Interviewer: What surface does this minibinder cover on its target, a Nif11 domain-containing protein from Spirochaetota?

The target sequence is: MNNAKDFITKIQTDSSFRISLYEYDKKNDLFDFLKESGYSFTEIELENTLNQMLTRCQYQEIGEQLETIKIWWNMLLM

The 82-residue starting binder is: SFRELAEQVISLAKSRLSPDDFRSFESVVRGLEAKVEAESSPAGKKRTAKEAMKTIITLLRELGVLSSENADFLLEALARMQ

The two are predicted to dock like this:
Amino acid sequence: MNNAKDFITKIQTDSSFRISLYEYDKKNDLFDFLKESGYSFTEIELENTLNQMLTRCQYQEIGEQLETIKIWWNMLLM
Amino acid sequence: SFRELAEQVISLAKSRLSPDDFRSFESVVRGLEAKVEAESSPAGKKRTAKEAMKTIITLLRELGVLSSENADFLLEALARMQ
């Protein structure tokens, strides 16, 4: 069972996985995909994990990636 | 919400830009936020917010706040949203 941190790490390290996310424009469709892919976490858990990782981040490049993921997530909520 | 997005990108830019560049960026974002707020229909708000985010992401790339790789990810995701 993969948590929110596993999801974020996958986005950071796997470009094919990252590109596959382009096709989701609704939160429910994304969560269905994530469940089928072995992930289990809530919207709140994802948001908390992103904020926690940003607070602890020591490297500018990694911090920029995390901010990018956070912007993307908030765009889905538009 | 677009308001949450606006606050997020303003906060990010504040930590990365010179005072003059930040003031210019913030002014653009606040103007775009006002345009979204002025839309009377939900469909109009969504379309206007999408156009606003395209402008914001492009500007963040031009100002060096986002790398081309990260900006391209956001722009492609945005282009596919309804």

Designer: A mostly helical patch. Target Thr68, Ile71, Trp72, Met75 and Met78 form a largely nonpolar strip, beside target Arg18, Tyr22 and Asp25. The structures and binding effects here may be believable, but all are computed, not measured.

Interviewer: What happens with binder mutations L66P, L74F and M81K?

Designer: Leu66 grazes target Thr68; Leu74 rests against target Thr68, Ile71, Trp72 and Met75; Met81 meets target Asp25, Met75 and Leu76. Predicted binding is reduced. The binder shifts, with Phe74 reaching target Ile11, Leu21 and Tyr22, and Lys81 forming a salt bridge to target Asp25. The ring may not fit leucine's space.

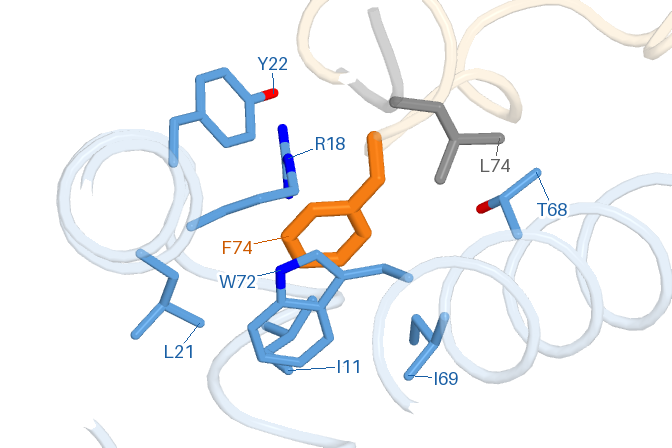
L74F, old side chain gray and new orange, with target residues including Ile11, Tyr22 and Trp72 in blue. In every panel, a dashed line is a polar contact in that particular model; some don't hold up in repeat predictions, and the text doesn't count them.

Interviewer: How about N70L and L78W?

Designer: Binder Asn70 touches target Thr68, and Leu78 touches target Met75. This mutant's predicted binding is greatly reduced. Leu70 adds target Glu64 and Gln65, and Trp78 adds target Met78, but binder Met53 loses that methionine and binder Gln82 loses its hydrogen bond to target Asp25. Added bulk may displace existing contacts.

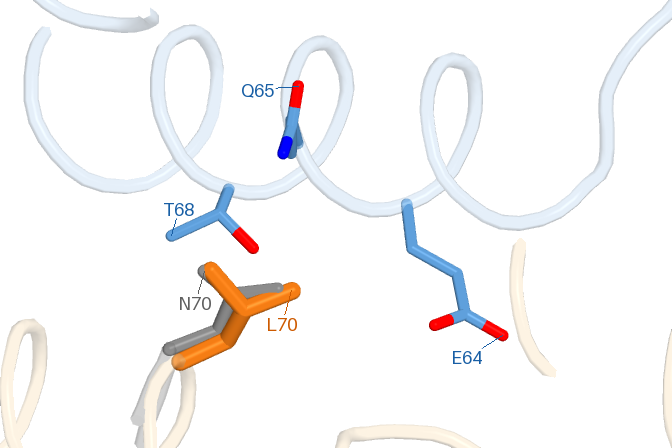
N70L with target Glu64, Gln65 and Thr68.

Interviewer: And L66W with E76V?

Designer: Leu66 only brushes target Thr68, while Glu76 lies against target Tyr22. The pair reduces predicted binding. Trp66 reaches target Ile71 and Val76 keeps the tyrosine, but binder Gln8 leaves target Lys70. Either a bulkier loop or the lost charge could be responsible.

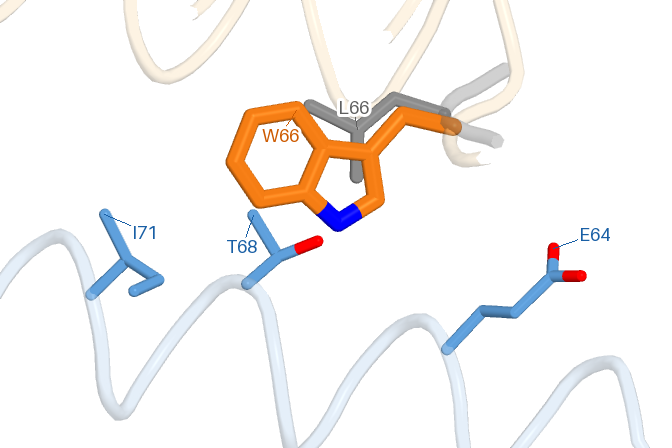
L66W with target Glu64, Thr68 and Ile71.

Interviewer: What do A49L and E76Q do?

Designer: Ala49 just reaches target Met78, and Glu76 contacts target Tyr22. Predicted binding is essentially unchanged, so the starting design remains the current lead. Leu49 settles against the methionine and Gln76 retains the tyrosine, suggesting that the charge at 76 is dispensable in this setting.

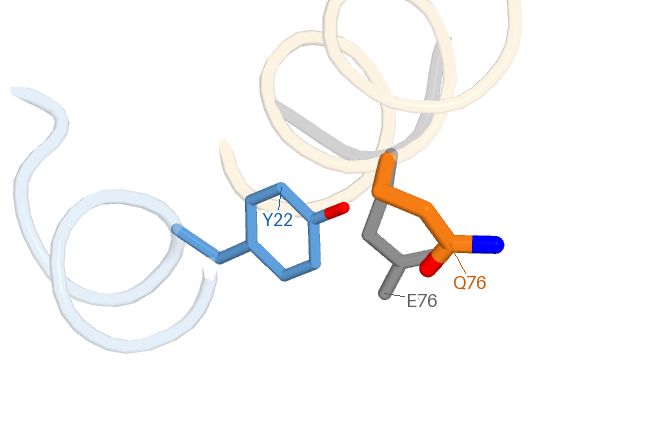
E76Q with target Tyr22.

Interviewer: What about L74F with E76W?

Designer: Leu74 sits on the target's nonpolar strip, and Glu76 beside target Tyr22. Predicted binding is sharply reduced. The binder cannot be placed reliably, so its contacts are unknown. Two larger rings on binder helix 4 may prevent it from seating.

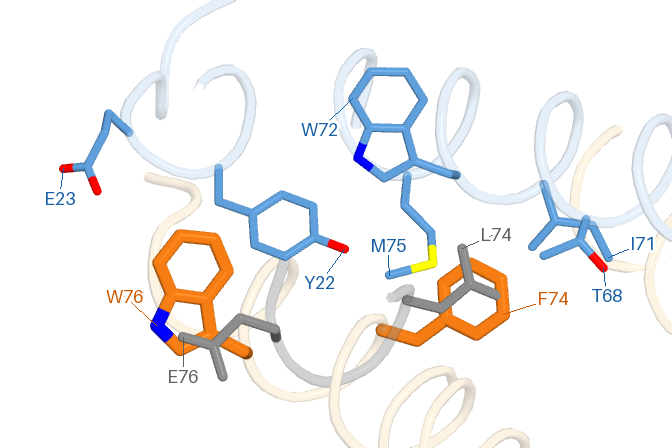
L74F and E76W with target Tyr22, Ile71, Trp72 and Met75.

Interviewer: And F73Y with L74V?

Designer: Phe73 contacts target Arg18, Tyr22, Thr68 and Trp72, next to binder Leu74 on the strip. There is a large reduction in predicted binding. Tyr73 keeps those partners, but Val74 loses target Thr68 and Trp72, probably because it is too short to span the patch.

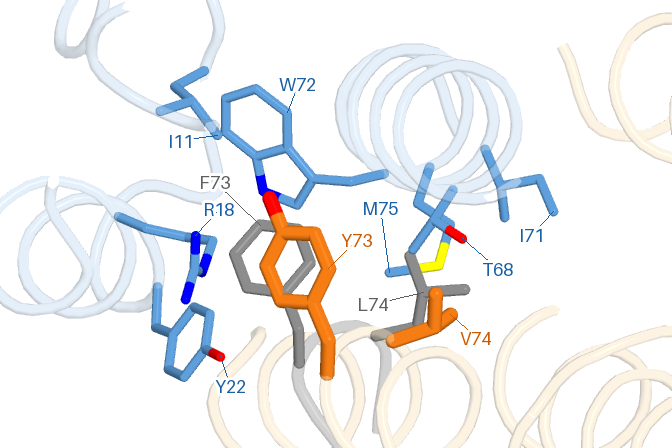
F73Y and L74V with target Arg18, Thr68, Trp72 and Met75.

Interviewer: Suppose F73Y comes with K46R instead?

Designer: Lys46 skims target Met78, and Phe73 lies between target Arg18, Tyr22, Thr68 and Trp72. Here predicted binding is reduced. Arg46 grazes target Asp25 and Met78, and Tyr73 keeps the ring's neighbours, so the contacts offer little explanation. Partly burying the new hydroxyl might be costly.

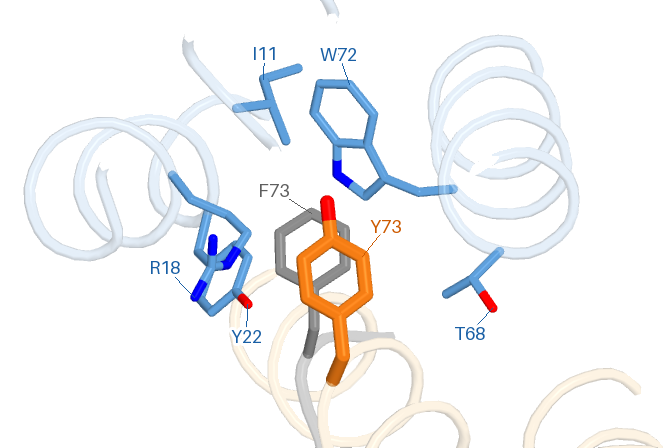
F73Y with target Arg18, Tyr22, Thr68 and Trp72.

Interviewer: How do F2Y, L74I and L78Y fare?

Designer: Phe2 brushes target Met78, Leu74 spans the strip, and Leu78 meets target Met75. Together they strongly reduce predicted binding. Tyr2 has no lasting contact and Tyr78 keeps its partner, while Ile74 loses target Trp72 and Met75. Binder Met53 also loses target Met75. Isoleucine matches leucine in size, so shape may matter.

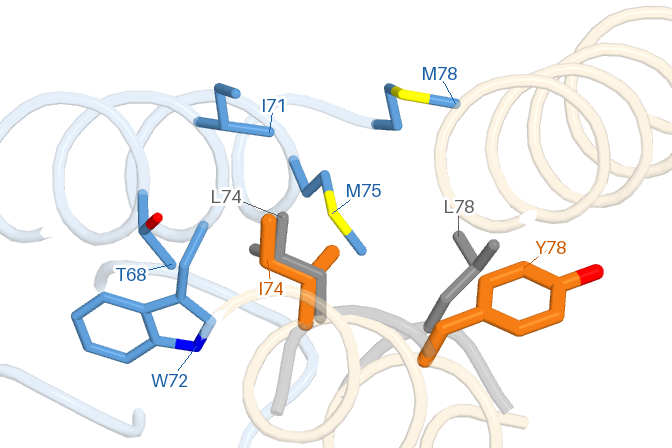
L74I and L78Y with target Ile71, Trp72 and Met75.

Interviewer: What of F73H, L74E and L78Q?

Designer: Binder Phe73, Leu74 and Leu78 together cover the target from Tyr22 across Trp72 to Met75. Predicted binding is greatly reduced, and no dependable arrangement emerges. Polar replacements, particularly glutamate, would probably give up water there without finding compensating partners.

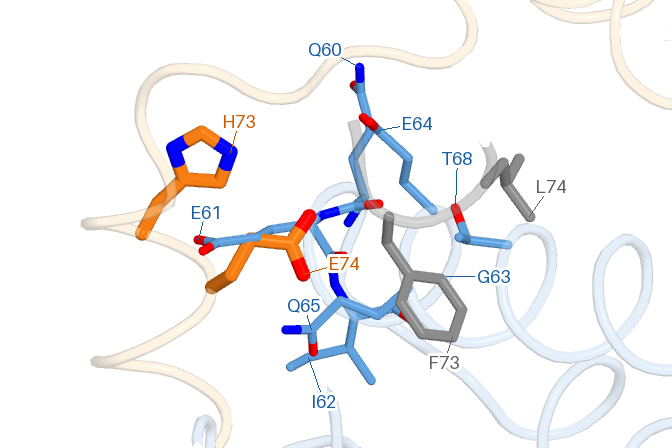
L74E and F73H, overlaid on the earlier design's pose, with target Glu64, Gln65 and Thr68.

Interviewer: And F73E with Q82N?

Designer: Phe73 touches target Arg18, Tyr22, Thr68 and Trp72, and Gln82 has a backbone hydrogen bond with target Asp25. Predicted binding is improved, making this mutant the current lead. Glu73 forms a salt bridge with target Arg18 and a hydrogen bond with target Tyr22, while Asn82 keeps the backbone bond. The new polar pairing may outweigh binder Leu74 losing target Met75, though neither mutation is isolated.

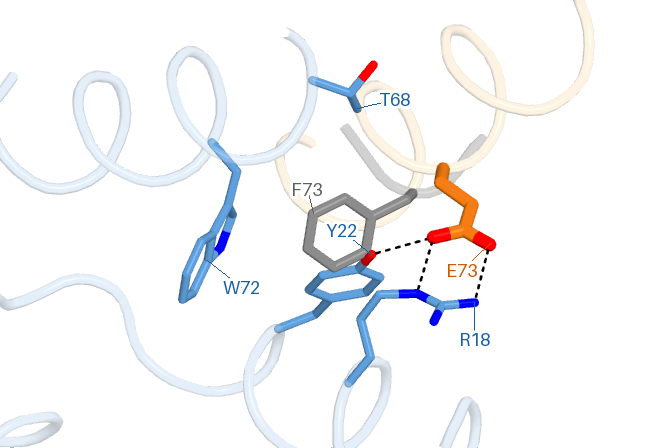
F73E with target Arg18, Tyr22, Thr68 and Trp72.

Interviewer: From there, what do L5I and M81K do?

Designer: Leu5 contacts target Asn74, Met75 and Met78, and Met81 contacts target Asp25, Met75 and Leu76. The result is reduced predicted binding. Ile5 loses target Met75, while Lys81 hydrogen-bonds to the backbone of target Leu76 and Met78. Binder Ser67 and Asn70 lose their hydrogen bonds to target Glu64. The new bonds apparently fail to repay the losses.

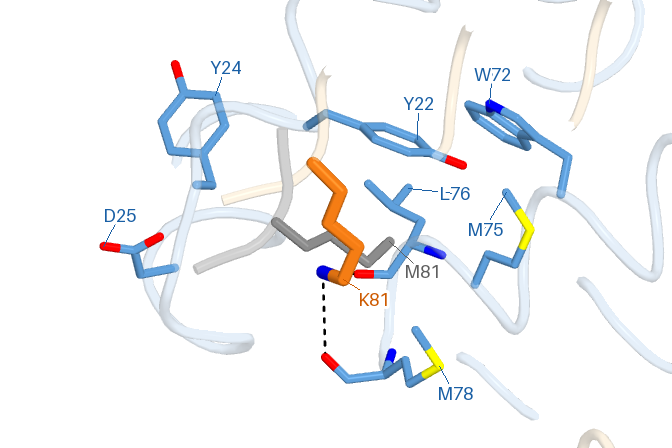
M81K with target Tyr22, Asp25, Leu76 and Met78.

Interviewer: How about Q8F, L74R and N82G?

Designer: Gln8 touches target Lys70 and Ile71 and hydrogen-bonds to target Asn74. Binder Leu74 covers target Thr68, Ile71 and Trp72, and Asn82 has the backbone bond with target Asp25. Predicted binding is severely reduced, and the binder's placement is uncertain. Arginine's charge on the nonpolar strip is one plausible cause; removing glutamine's hydrogen bond is another.

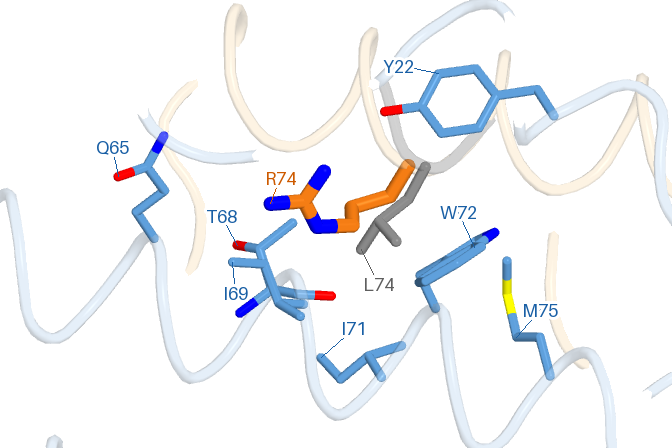
L74R, overlaid on the earlier design's pose, with target Thr68, Ile71, Trp72 and Met75.

Interviewer: What happens with A13G and E73Q?

Designer: Ala13 has no persistent target contact, while Glu73 pairs with target Arg18 and Tyr22. These mutations improve predicted binding, and both join the current lead. Neither new residue holds a target contact. Binder Gln8 gains a hydrogen bond to the backbone of target Lys70, and binder Ala49 meets target Met78, but bonds to target Glu64 vanish and binder Glu4 nears the like-charged target Glu43. These mixed changes leave the gain unexplained.

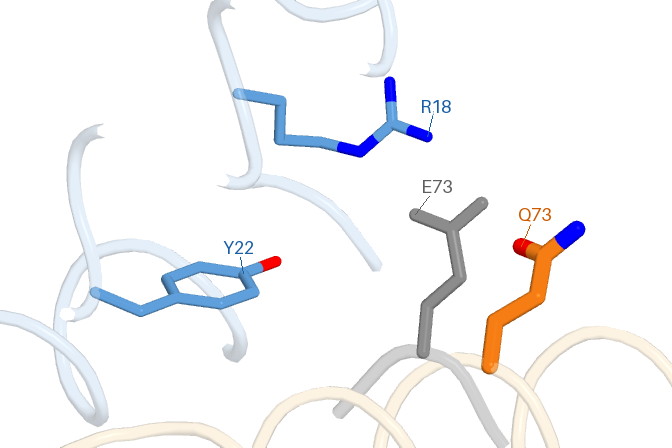
E73Q with target Arg18 and Tyr22.

Interviewer: And E37D, Q73F and R80Y?

Designer: Neither Glu37 nor Gln73 steadily engages the target, and Arg80 leans on target Tyr22. Predicted binding is improved, and this becomes the current lead. Asp37 stays uninvolved, Phe73 contacts target Arg18, Thr68 and Trp72, and Tyr80 covers target Ile19 and Tyr22. Binder Glu76 gains a salt bridge to target Arg18. Combining aromatic packing with charge pairing probably helps, but no single mutation can take the credit.

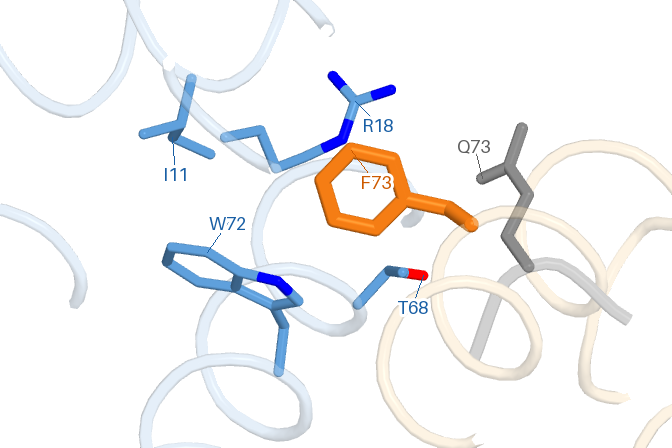
Q73F with target Ile11, Arg18, Thr68 and Trp72.

Interviewer: What about L5M with E76V?

Designer: Leu5 touches target Asn74, Met75 and Met78, and Glu76 now bonds with target Arg18 and Tyr22. Predicted binding is greatly reduced. Met5 trades target Met78 for Ile71, Val76 merely rests on target Tyr22, and binder Tyr80 loses target Ile19. Valine can form neither of glutamate's side-chain bonds, which likely contributes.

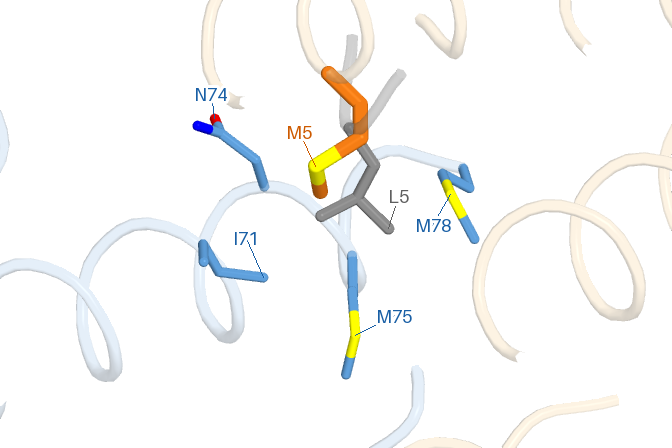
L5M with target Ile71, Asn74, Met75 and Met78.

Interviewer: How do F73Q and L74Y fare?

Designer: Phe73 meets target Arg18, Thr68 and Trp72, and Leu74 meets target Thr68, Ile71, Trp72 and Met75. This mutant shows much reduced predicted binding. Gln73 disengages, while Tyr74 keeps leucine's partners and hydrogen-bonds to the backbone of target Thr68. Since an earlier lead tolerates Gln73, suspicion falls on tyrosine's bulk, especially as binder Gln8, Ala49 and Asn70 lose contacts.

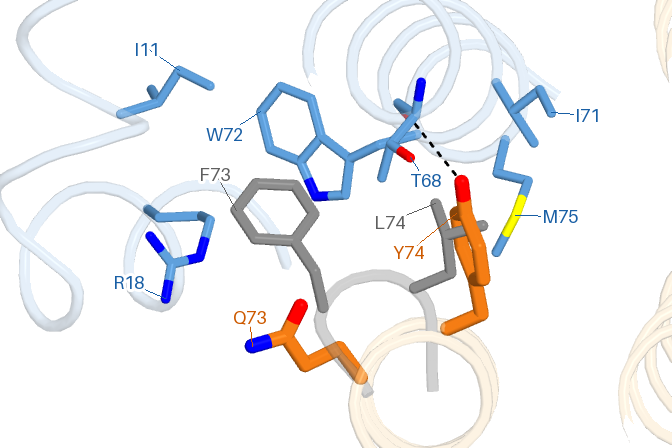
L74Y and F73Q with target Arg18, Thr68, Trp72 and Met75.

Interviewer: And L74A with E76A?

Designer: Leu74 spans the strip, and Glu76 bonds with target Arg18 and Tyr22. Predicted binding is steeply reduced. Ala74 hardly reaches target Thr68 and Met75, and Ala76 touches target Tyr22 without the polar bonds. Shortening both probably sacrifices nonpolar burial and charge pairing at once.

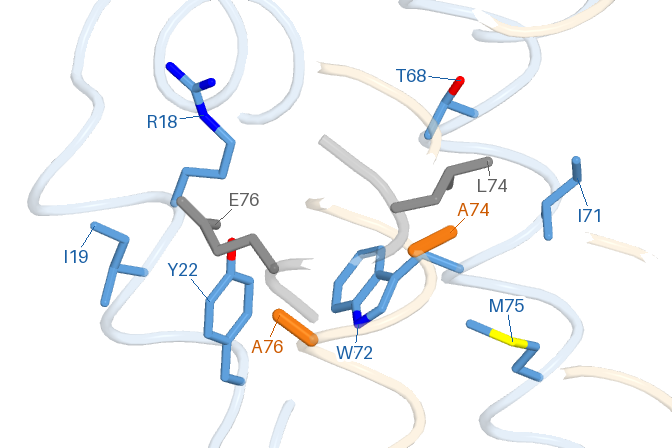
L74A and E76A with target Arg18, Tyr22, Thr68 and Met75.

Interviewer: Which design comes out best overall?

Designer: The one carrying A13G, E37D, R80Y and Q82N, with position 73 back at phenylalanine. Its predicted binding is greatly improved over the start, and its interface is modelled with confidence.

Its sequence is: SFRELAEQVISLGKSRLSPDDFRSFESVVRGLEAKVDAESSPAGKKRTAKEAMKTIITLLRELGVLSSENADFLLEALAYMN

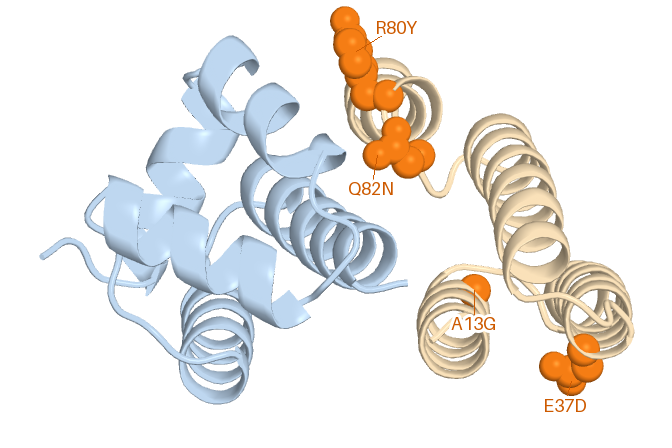
The final complex, target pale blue and binder pale orange, with side chains that differ from the start as orange spheres.

Interviewer: So what does this target want from a binder?

Designer: The predictions favor leucine at binder position 74, spanning target Thr68, Ile71, Trp72 and Met75. Every mutant replacing it fares worse, whether the substitute is smaller, differently branched, aromatic or charged, although each carries other mutations too. Around it, binder Leu5, Met53, Leu78 and Met81 supply nonpolar side chains for target Met75, and binder Gln8 offers an amide to target Asn74.

Toward target Arg18, Ile19 and Tyr22, they favor aromatic rings alongside an acid: binder Phe73 and Tyr80, with Glu76 pairing with the arginine. Position 73 is more flexible, since glutamate and glutamine also appear in improved mutants. On the evidence of combined mutations, the predictions argue against tyrosine at 73, valine at 76, large rings at 78 and lysine at 81, and against gaining new contacts at the expense of the fit on the nonpolar strip.